The surface this binder covers on adenylate kinase is part helix and part loop. An aspartate-rich stretch runs out of one helix into a loop, and nearby sit a proline and another helix carrying arginines and a tryptophan.

The target sequence: MNQLRSLNIEHVSLAELIRQEISRGSSLGSTVERTLRQESLLSDETSIALARRWFWSRKPDAGFALTGFPATLLQAKVFDEWLDARDENLTGVIAAADSSESLVEHYRTLGLLLEGEALSAA

The starting design, an antibody Fv: VH: QVQLVQSGAEVKKPGASVKVSCKASGYTPELMYIHWVRQAPGQGLEWMGRINLSRGKIKYAPRLQDRVTMTRDTSTSTVYMELSSLRSEDTAVYYCARRGGGAGQMEYWGQGTTVTVSS VL: DVVMTQSPLSLPVTLGQPASISCKSSQSLEDEYRERALNWFQQRPGQSPRRLIYEASNRDSGVPDRFSGSGSGTDFTLKISRVEAEDVGVYYCMQEWQFPLTFGQGTRLEIK

This is the structural model for those sequences.
């Protein structure tokens, strides 16, 4: 059925990106590690920086399943721009139960929102 | 073997419209975008826009957005570019192009379609 | 729009000699995380464009190693170490940092 012959579907989580960045010893990794030790939430800027390195290093025709990003409307709009720049688009989005209404509505408006029975009022 | 095969040359009068096709064959990713680029005689390359073959998402060059329409037919893996209200300066070779599996745009190009606009 | 400016626009070269083509963008085509979004194309007389270089410095398969790309930020260069007769044509840079995608004006390489 599918004309894609992707040999790899990359499963990626923000938690994995965090671990990778900390082990890399970068200034971003130090910032993230300090933030997590203080039990603080990551800023949009930090979350975007973590995802950006992964996104631009991957092959465009490989599939992916990404969790933990985007988590805010700003993050989603930035992610939209990256996808557009690489001639990509998402197949679908599954919103976590605690996702903000603005983030959920963003993907609903794009026709991408997949509502599971556990997550939807439907 | 990725191939982009375009429709044949067209001769049109000012004010008419032209519709050029680009058929993708060989390996064709489900979410593939096809770009359109034109080149007037003796001139450089001008990006016109792109369309997603499977989902139909489009982006037009702002300079042409009032006159260009892109469509696709998923059953034949074909995209179309239609340019309306033709003028003599629209005389050009029109190319379709796409990225490959790796980085970077426009690894693969169609053979080009010559459109001549004359009275 | 990102403006791409090539120089020279006409480049006569003696066979076997090096050639160098400059491409400058009106804004950076990279940042800390994103690779240089700059491609080079060759168009031989009567043919479709052919990509030579992607991400500023990566040669496509089948492109002779006498072609090399370099540069960063807003300044990019395509070099041909020893020009051959088959290199005659027009060379374009193109940015893919943001839409609309834009090309340089082209540099016509000729054998003198």
């Amino acid at each position: 059925m599918n004309q894609l012959r992707s040999l790899n579907i990359e499963h990626v989580s923000l938690a994995e990106l965090i671990r990778q960045e900390i082990s890399r010893g970068s200034s971003l990794g130090s910032t993230v590690e300090r933030t997590l030790r203080q039990e603080s939430l990551l800023s949009d800027e930090t979350s975007i920086a973590l995802a950006r390195r992964w996104f631009w290093s991957r092959k465009p025709d490989a599939g992916f399943a990404l969790t933990g990003f985007p988590a805010t409307l700003l993050q989603a709009k930035v992610f939209d721009e990256w996808l557009d720049a690489r001639d990509e688009n998402l197949t679908g989005v599954i919103a976590a139960a605690d996702s903000s209404e603005s983030l959920v509505e963003h993907y609903r408006t794009l026709g991408l929102l997949l509502e599971g029975e556990a997550l939807s009022a439907a | 073997q990725v191939q982009l095969v375009q429709s044949g040359a067209e001769v049109k009068k000012p004010g008419a419209s032209v519709k050029v096709s680009c058929k993708a064959s060989g390996y064709t990713p489900e979410l593939m975008y096809i770009h359109w680029v034109r080149q007037a005689p003796g001139q450089g390359l001008e990006w016109m826009g792109r369309i997603n073959l499977s989902r139909g998402k489009i982006k037009y060059a702002p300079r042409l957005q009032d006159r260009v329409t892109m469509t696709r037919d998923t059953s034949t893996s074909t995209v179309y570019m239609e340019l309306s209200s033709l003028r003599s300066e629209d005389t050009a070779v029109y190319y379709c192009a796409r990225r490959g599996g790796g980085a970077g745009q426009m690894e693969y190009w169609g053979q080009g379609t010559t459109v001549t606009v004359s009275s | 729009d990102v403006v791409m400016t090539q120089s020279p626009l006409s480049l006569p070269v003696t066979l076997g000699q090096p050639a160098s083509i400059s491409c400058k963008s009106s804004q950076s085509l990279e940042d800390e995380y994103r690779e240089r979004a700059l491609n080079w194309f060759q168009q031989r007389p009567g043919q479709s464009p052919r990509r030579l270089i992607y991400e500023a410095s990566n040669r496509d398969s089948g492109v002779p190693d006498r072609f090399s790309g370099s540069g960063s930020g807003t300044d990019f260069t395509l070099k041909i170490s020893r020009v051959e007769a088959e290199d005659v044509g027009v060379y374009y840079c193109m940015q893919e940092w943001q839409f609309p995608l834009t090309f340089g004006q082209g540099t016509r390489l000729e054998i003198k």

Binder residues carry a VH or VL label and are numbered sequentially along each chain, while residues without either label belong to the target. All structures and outcomes here are computed predictions, and none has been checked by experiment.

Q: The first trial is VH R55I, in CDR-H2, where the arginine rests against target T91 and hydrogen-bonds to its backbone. Does the variant gain or lose predicted affinity relative to the start?

A: It gains predicted affinity and becomes the running best. The isoleucine gives up T91 and lies against N89, which suggests that a compact nonpolar side chain suits this edge of the loop better than a long, charged one.

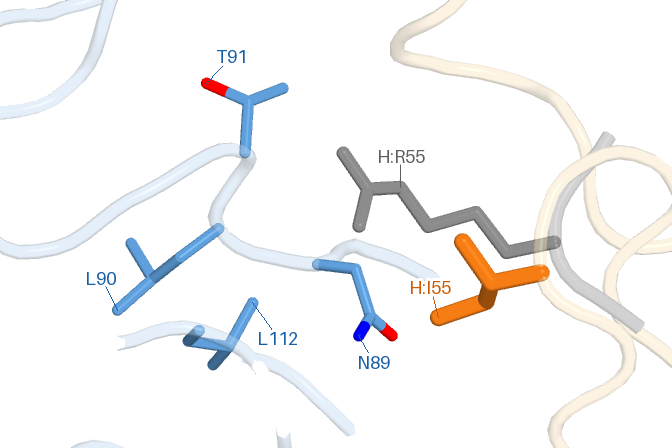
VH R55I near target N89 and T91, with the old side chain in gray, the new one in orange and target residues in blue. Here and below, any dashes link polar atoms that lie close in one sampled model; only those that persist from model to model count as bonds in the text.

Q: This trial combines VH K57S, VH R99I and VL Y33R. The CDR-H2 lysine forms a salt bridge with target D84, the CDR-H3 arginine touches D87 and hydrogen-bonds to the R86 backbone, and the CDR-L1 tyrosine leans on R52 and R53. What is the predicted effect on binding?

A: Negative, and strongly so. No reliable bound structure emerges. Removing positive charges near an acidic patch and adding one beside arginines could both hurt, but no single mutation can be blamed.

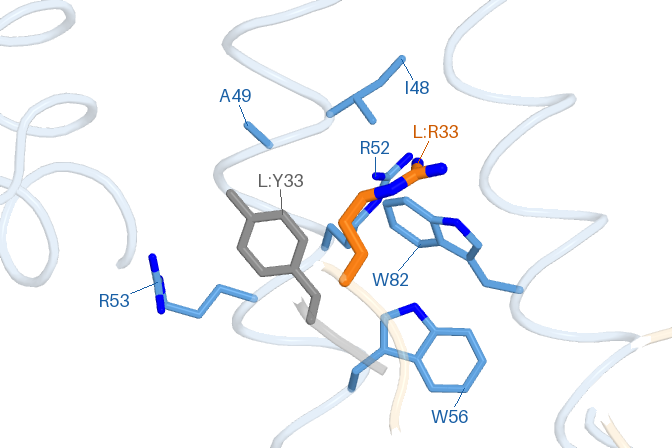
VL Y33R, overlaid on the earlier design's pose, near target R52, R53 and W56.

Q: Next come VH Y33F, VH G101P and VH A103P together. The CDR-H1 tyrosine contacts target D87 and hydrogen-bonds to N89. In CDR-H3, the glycine shares a backbone hydrogen bond with D61 and the alanine grazes P60. Is the combination likely to harm binding?

A: Yes, it is predicted to be very harmful, and the binder's placement becomes uncertain. Prolines restrict a loop's shape and lack a backbone NH, while phenylalanine lacks tyrosine's hydroxyl. Any of these changes might be responsible.

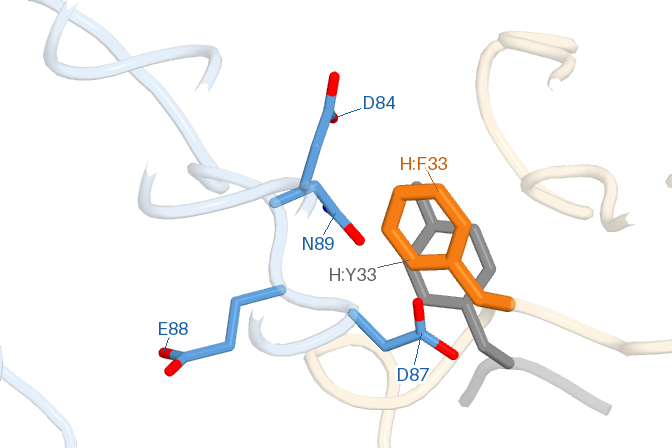
VH Y33F beside target D84, D87, E88 and N89.

Q: VH R50H replaces a CDR-H2 arginine that forms salt bridges with target D84 and D87 and hydrogen-bonds to the D84 backbone. Will the modelled binder engage the target more strongly?

A: No, it is expected to engage far less strongly, and it has no dependable pose. Histidine is shorter and mostly uncharged, so it probably cannot supply the reach or charge these aspartates favor.

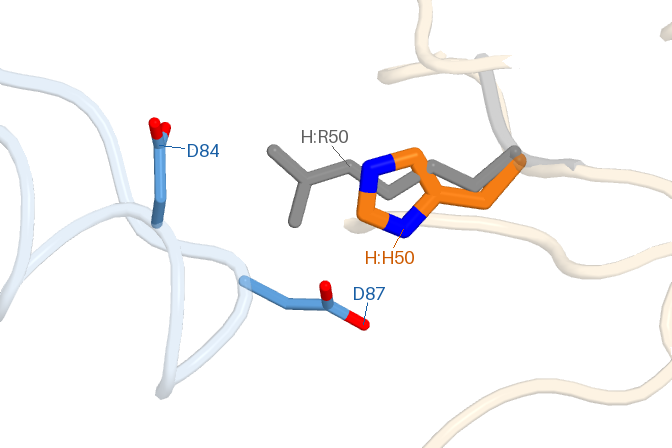
VH R50H, overlaid on the earlier design's pose, with target D84 and D87.

Q: VH Q105F changes a CDR-H3 glutamine that hydrogen-bonds to target D87. Does predicted affinity rise or fall compared with the running best?

A: It rises by a large margin in the prediction, so this mutation joins VH R55I in the running best. The ring lies across A85, R86 and D87, and the surface it buries plausibly outweighs the lost hydrogen bond.

The contacts around target N89 also rearrange. It loses its hydrogen bond to VH Y33 and its contact with VH I55, but gains hydrogen bonds to the backbone of VH P29, VH E30 and VH M32. Some of the benefit may come from this shift.

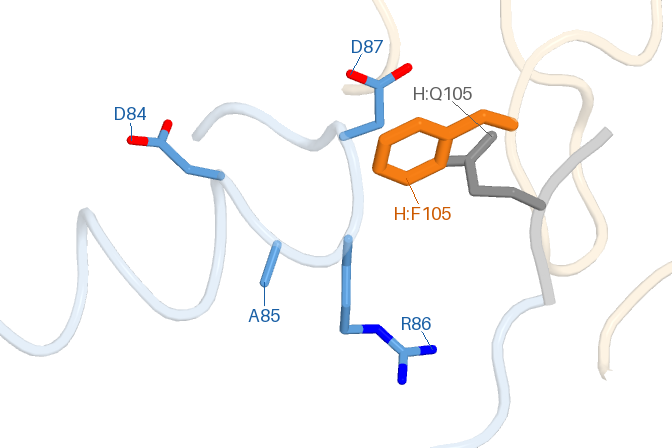
VH Q105F alongside target A85, R86 and D87.

Q: VL R34L swaps out a CDR-L1 arginine that lies against target W56. What is the computed effect on binding?

A: Sharply negative, with no trustworthy placement of the binder. Leucine might seem a natural partner for tryptophan, but arginine can lay its flat, charged tip on an aromatic ring, and that may be what is missing.

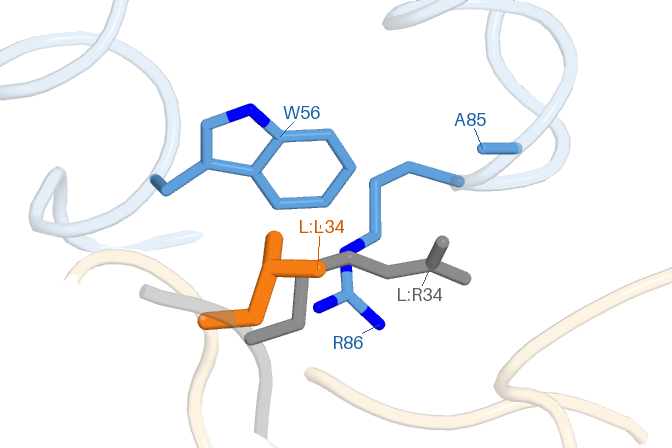
VL R34L with target W56, A85 and R86.

Q: VH Y33H alters the CDR-H1 tyrosine, which now hydrogen-bonds to target D84 and rests on D87 and E88. Is it likely to be harmful?

A: Yes, binding is predicted to weaken. Histidine still touches D87 and E88 and hydrogen-bonds to the D87 backbone, but the bond to D84 is gone, and VH M32 and VH N52 lose contacts with N89. The larger tyrosine may hold this loop in a better position.

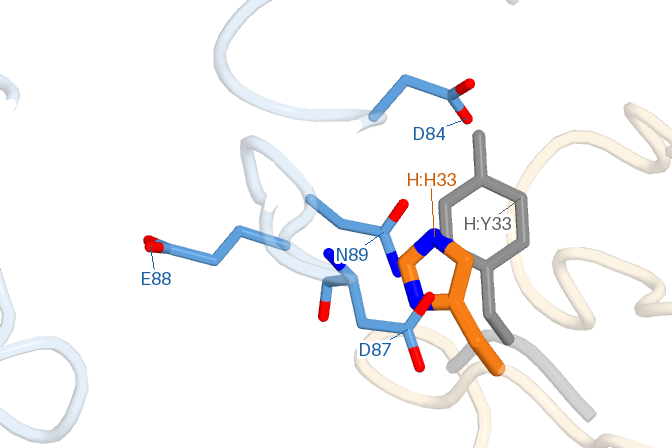
VH Y33H among target D84, D87, E88 and N89.

Q: VH R99N shortens a CDR-H3 arginine that forms a salt bridge with target E88, touches D87 and hydrogen-bonds to the R86 backbone, while sitting close to that residue's positive charge. Is stronger engagement expected?

A: No, much weaker engagement is predicted, and the complex cannot be modelled with confidence. The arginine's reach and its pairing with E88 seem to be worth more than any relief from charge repulsion.

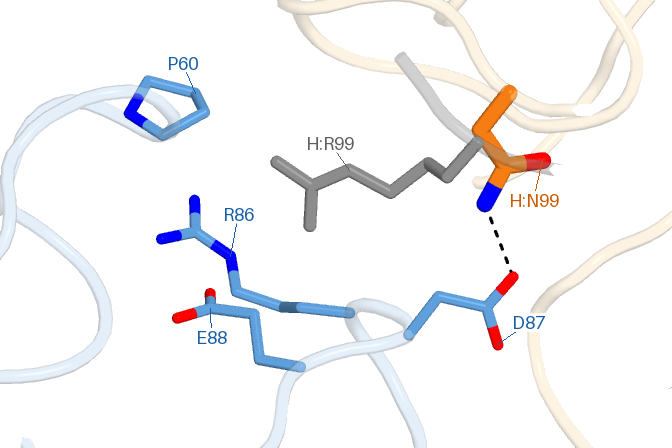
VH R99N near target P60, R86, D87 and E88.

Q: VH G101Y puts a ring on a CDR-H3 glycine that only brushes target P60 and D61. Does the variant gain or lose computed affinity?

A: It loses a great deal of computed affinity. The tyrosine makes the same faint contacts, while VH M32 and VH N52 lose contacts with N89. The ring may unsettle the binder's fit while adding little of its own.

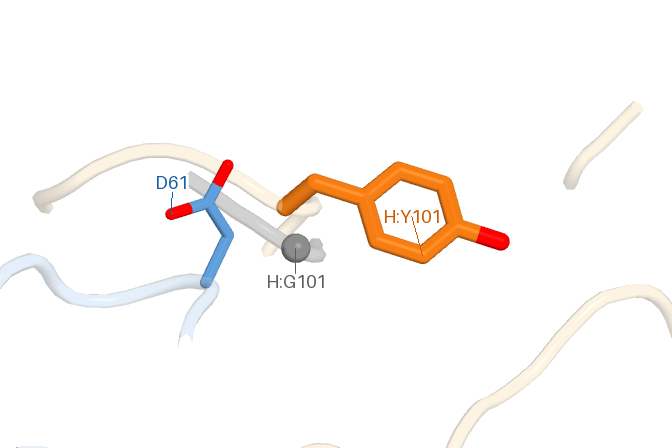
VH G101Y and target D61.

Q: VH L31V trims a CDR-H1 leucine in light contact with target D87, E88 and N89. How is binding predicted to change?

A: Negatively. Valine keeps no consistent contact with the target, and the backbone hydrogen bonds from VH P29, VH E30 and VH M32 to N89 disappear. Leucine probably helps shape the loop so that its neighbors can make those bonds.

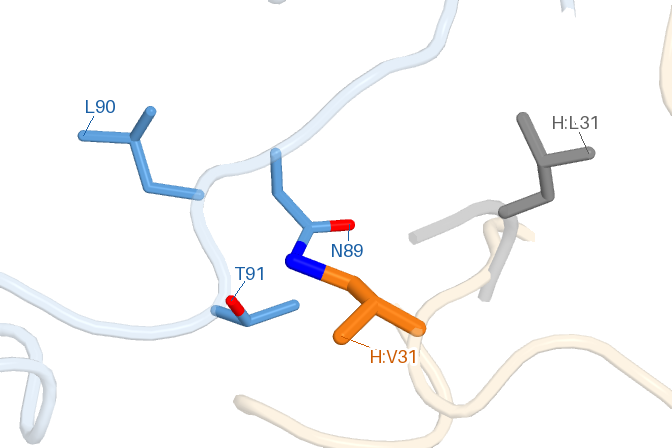
VH L31V near target N89, L90 and T91, with the old binder overlaid on the new pose.

Q: VH H35Y enlarges a CDR-H1 histidine that sits against target D87 and hydrogen-bonds to it. Is binding likely to suffer?

A: Yes, severely, according to the prediction, which yields no convincing pose. Tyrosine is probably too long to make the same hydrogen bond in the space available.

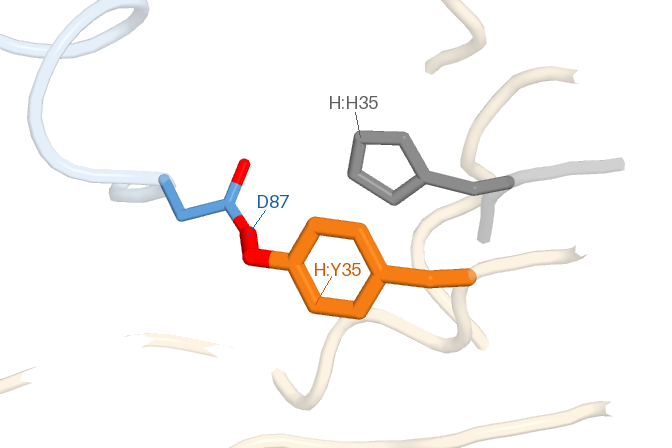
VH H35Y and target D87.

Q: This trial joins VH E30G, VH G101R and VL E96Y. The CDR-H1 glutamate shares a backbone hydrogen bond with target N89, the CDR-H3 glycine skims P60 and D61, and the CDR-L3 glutamate has no stable target contact. Will the modelled binder engage more strongly?

A: Yes, it is predicted to engage more strongly, and all three mutations enter the running best. VH G30 keeps the backbone bond, VH R101 still only skims P60 and D61, and VL Y96 just reaches A85. VH M32 loses its packing against N89.

These contacts do not explain the gain. Removing glutamates and adding an arginine may suit the acidic patch, though no mutation can be credited alone.

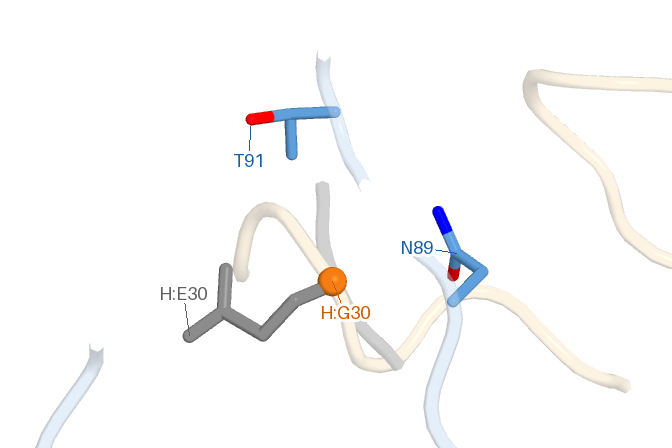
VH E30G near target N89 and T91.

Q: VL R34S puts a small polar residue in place of the CDR-L1 arginine resting on target W56. Is predicted affinity gained or lost?

A: Predicted affinity is lost. Serine still touches W56 but, like leucine, lacks the length and positive charge that appear to suit this ring.

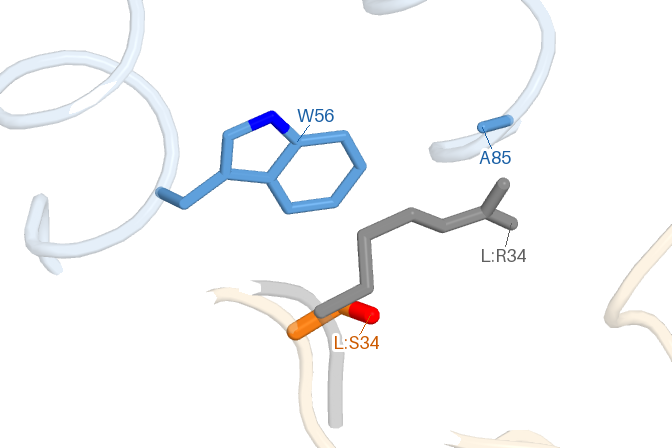
VL R34S with target W56 and A85.

Q: VH G30N adds a side chain to the CDR-H1 glycine whose backbone hydrogen-bonds to that of target N89. What is the expected effect on binding?

A: Neutral, so the running best stays as it is. Asparagine keeps the backbone bond and adds a hydrogen bond to E88, while VH P29 gains contact with T91. The new hydrogen bond may do little more than replace one with water.

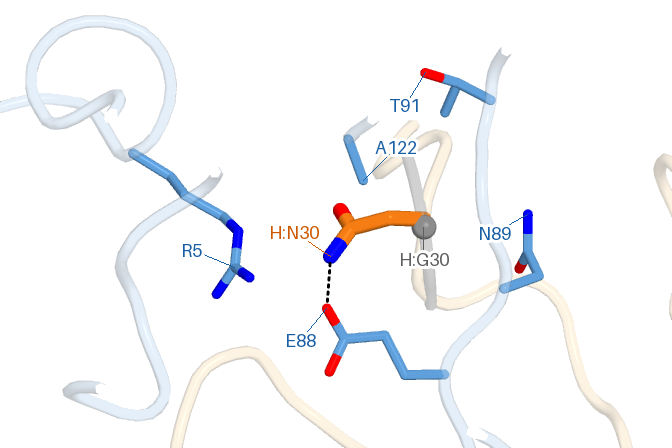
VH G30N near target E88, N89 and T91.

The best design overall carries VH E30G, VH R55I, VH G101R, VH Q105F and VL E96Y. It is predicted to bind far better than the start, and its interface is modelled with confidence.

Its sequence: VH: QVQLVQSGAEVKKPGASVKVSCKASGYTPGLMYIHWVRQAPGQGLEWMGRINLSIGKIKYAPRLQDRVTMTRDTSTSTVYMELSSLRSEDTAVYYCARRGRGAGFMEYWGQGTTVTVSS VL: DVVMTQSPLSLPVTLGQPASISCKSSQSLEDEYRERALNWFQQRPGQSPRRLIYEASNRDSGVPDRFSGSGSGTDFTLKISRVEAEDVGVYYCMQYWQFPLTFGQGTRLEIK

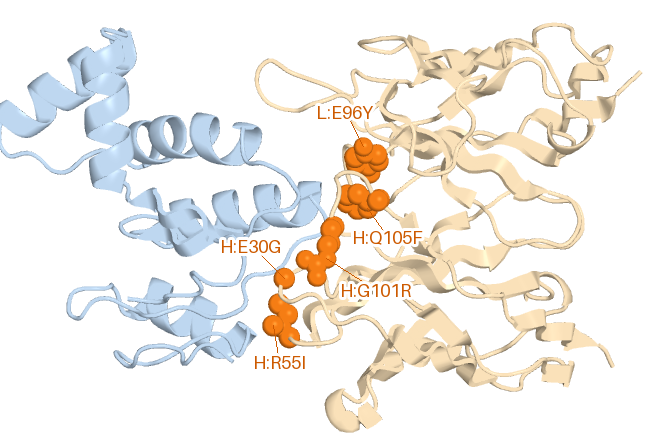
The whole final complex, with the target in pale blue, the binder in pale orange and side chains that differ from the start as orange spheres.

So what does this target want? The predictions favor positive charges and hydrogen-bond donors around its acidic stretch: VH R50 and VH K57 at D84, VH R99 at E88 and VH H35 at D87. They also favor aromatic packing there, from VH F105 and VH Y33. At the edges, they prefer isoleucine to arginine at VH position 55, which ends up against target L112, and arginine at VL position 34, which shares W56 with VL Y33. CDR-H1 holds target N89 through its backbone, apparently helped by VH L31, with glycine or asparagine about equally acceptable at VH position 30.

The predictions argue against shortening VH R50, VH R99 or VL R34, shrinking VH Y33 or VH L31, and placing tyrosine at VH position 35 or 101. Prolines in CDR-H3 also deserve caution, although they appear only in combination with another mutation.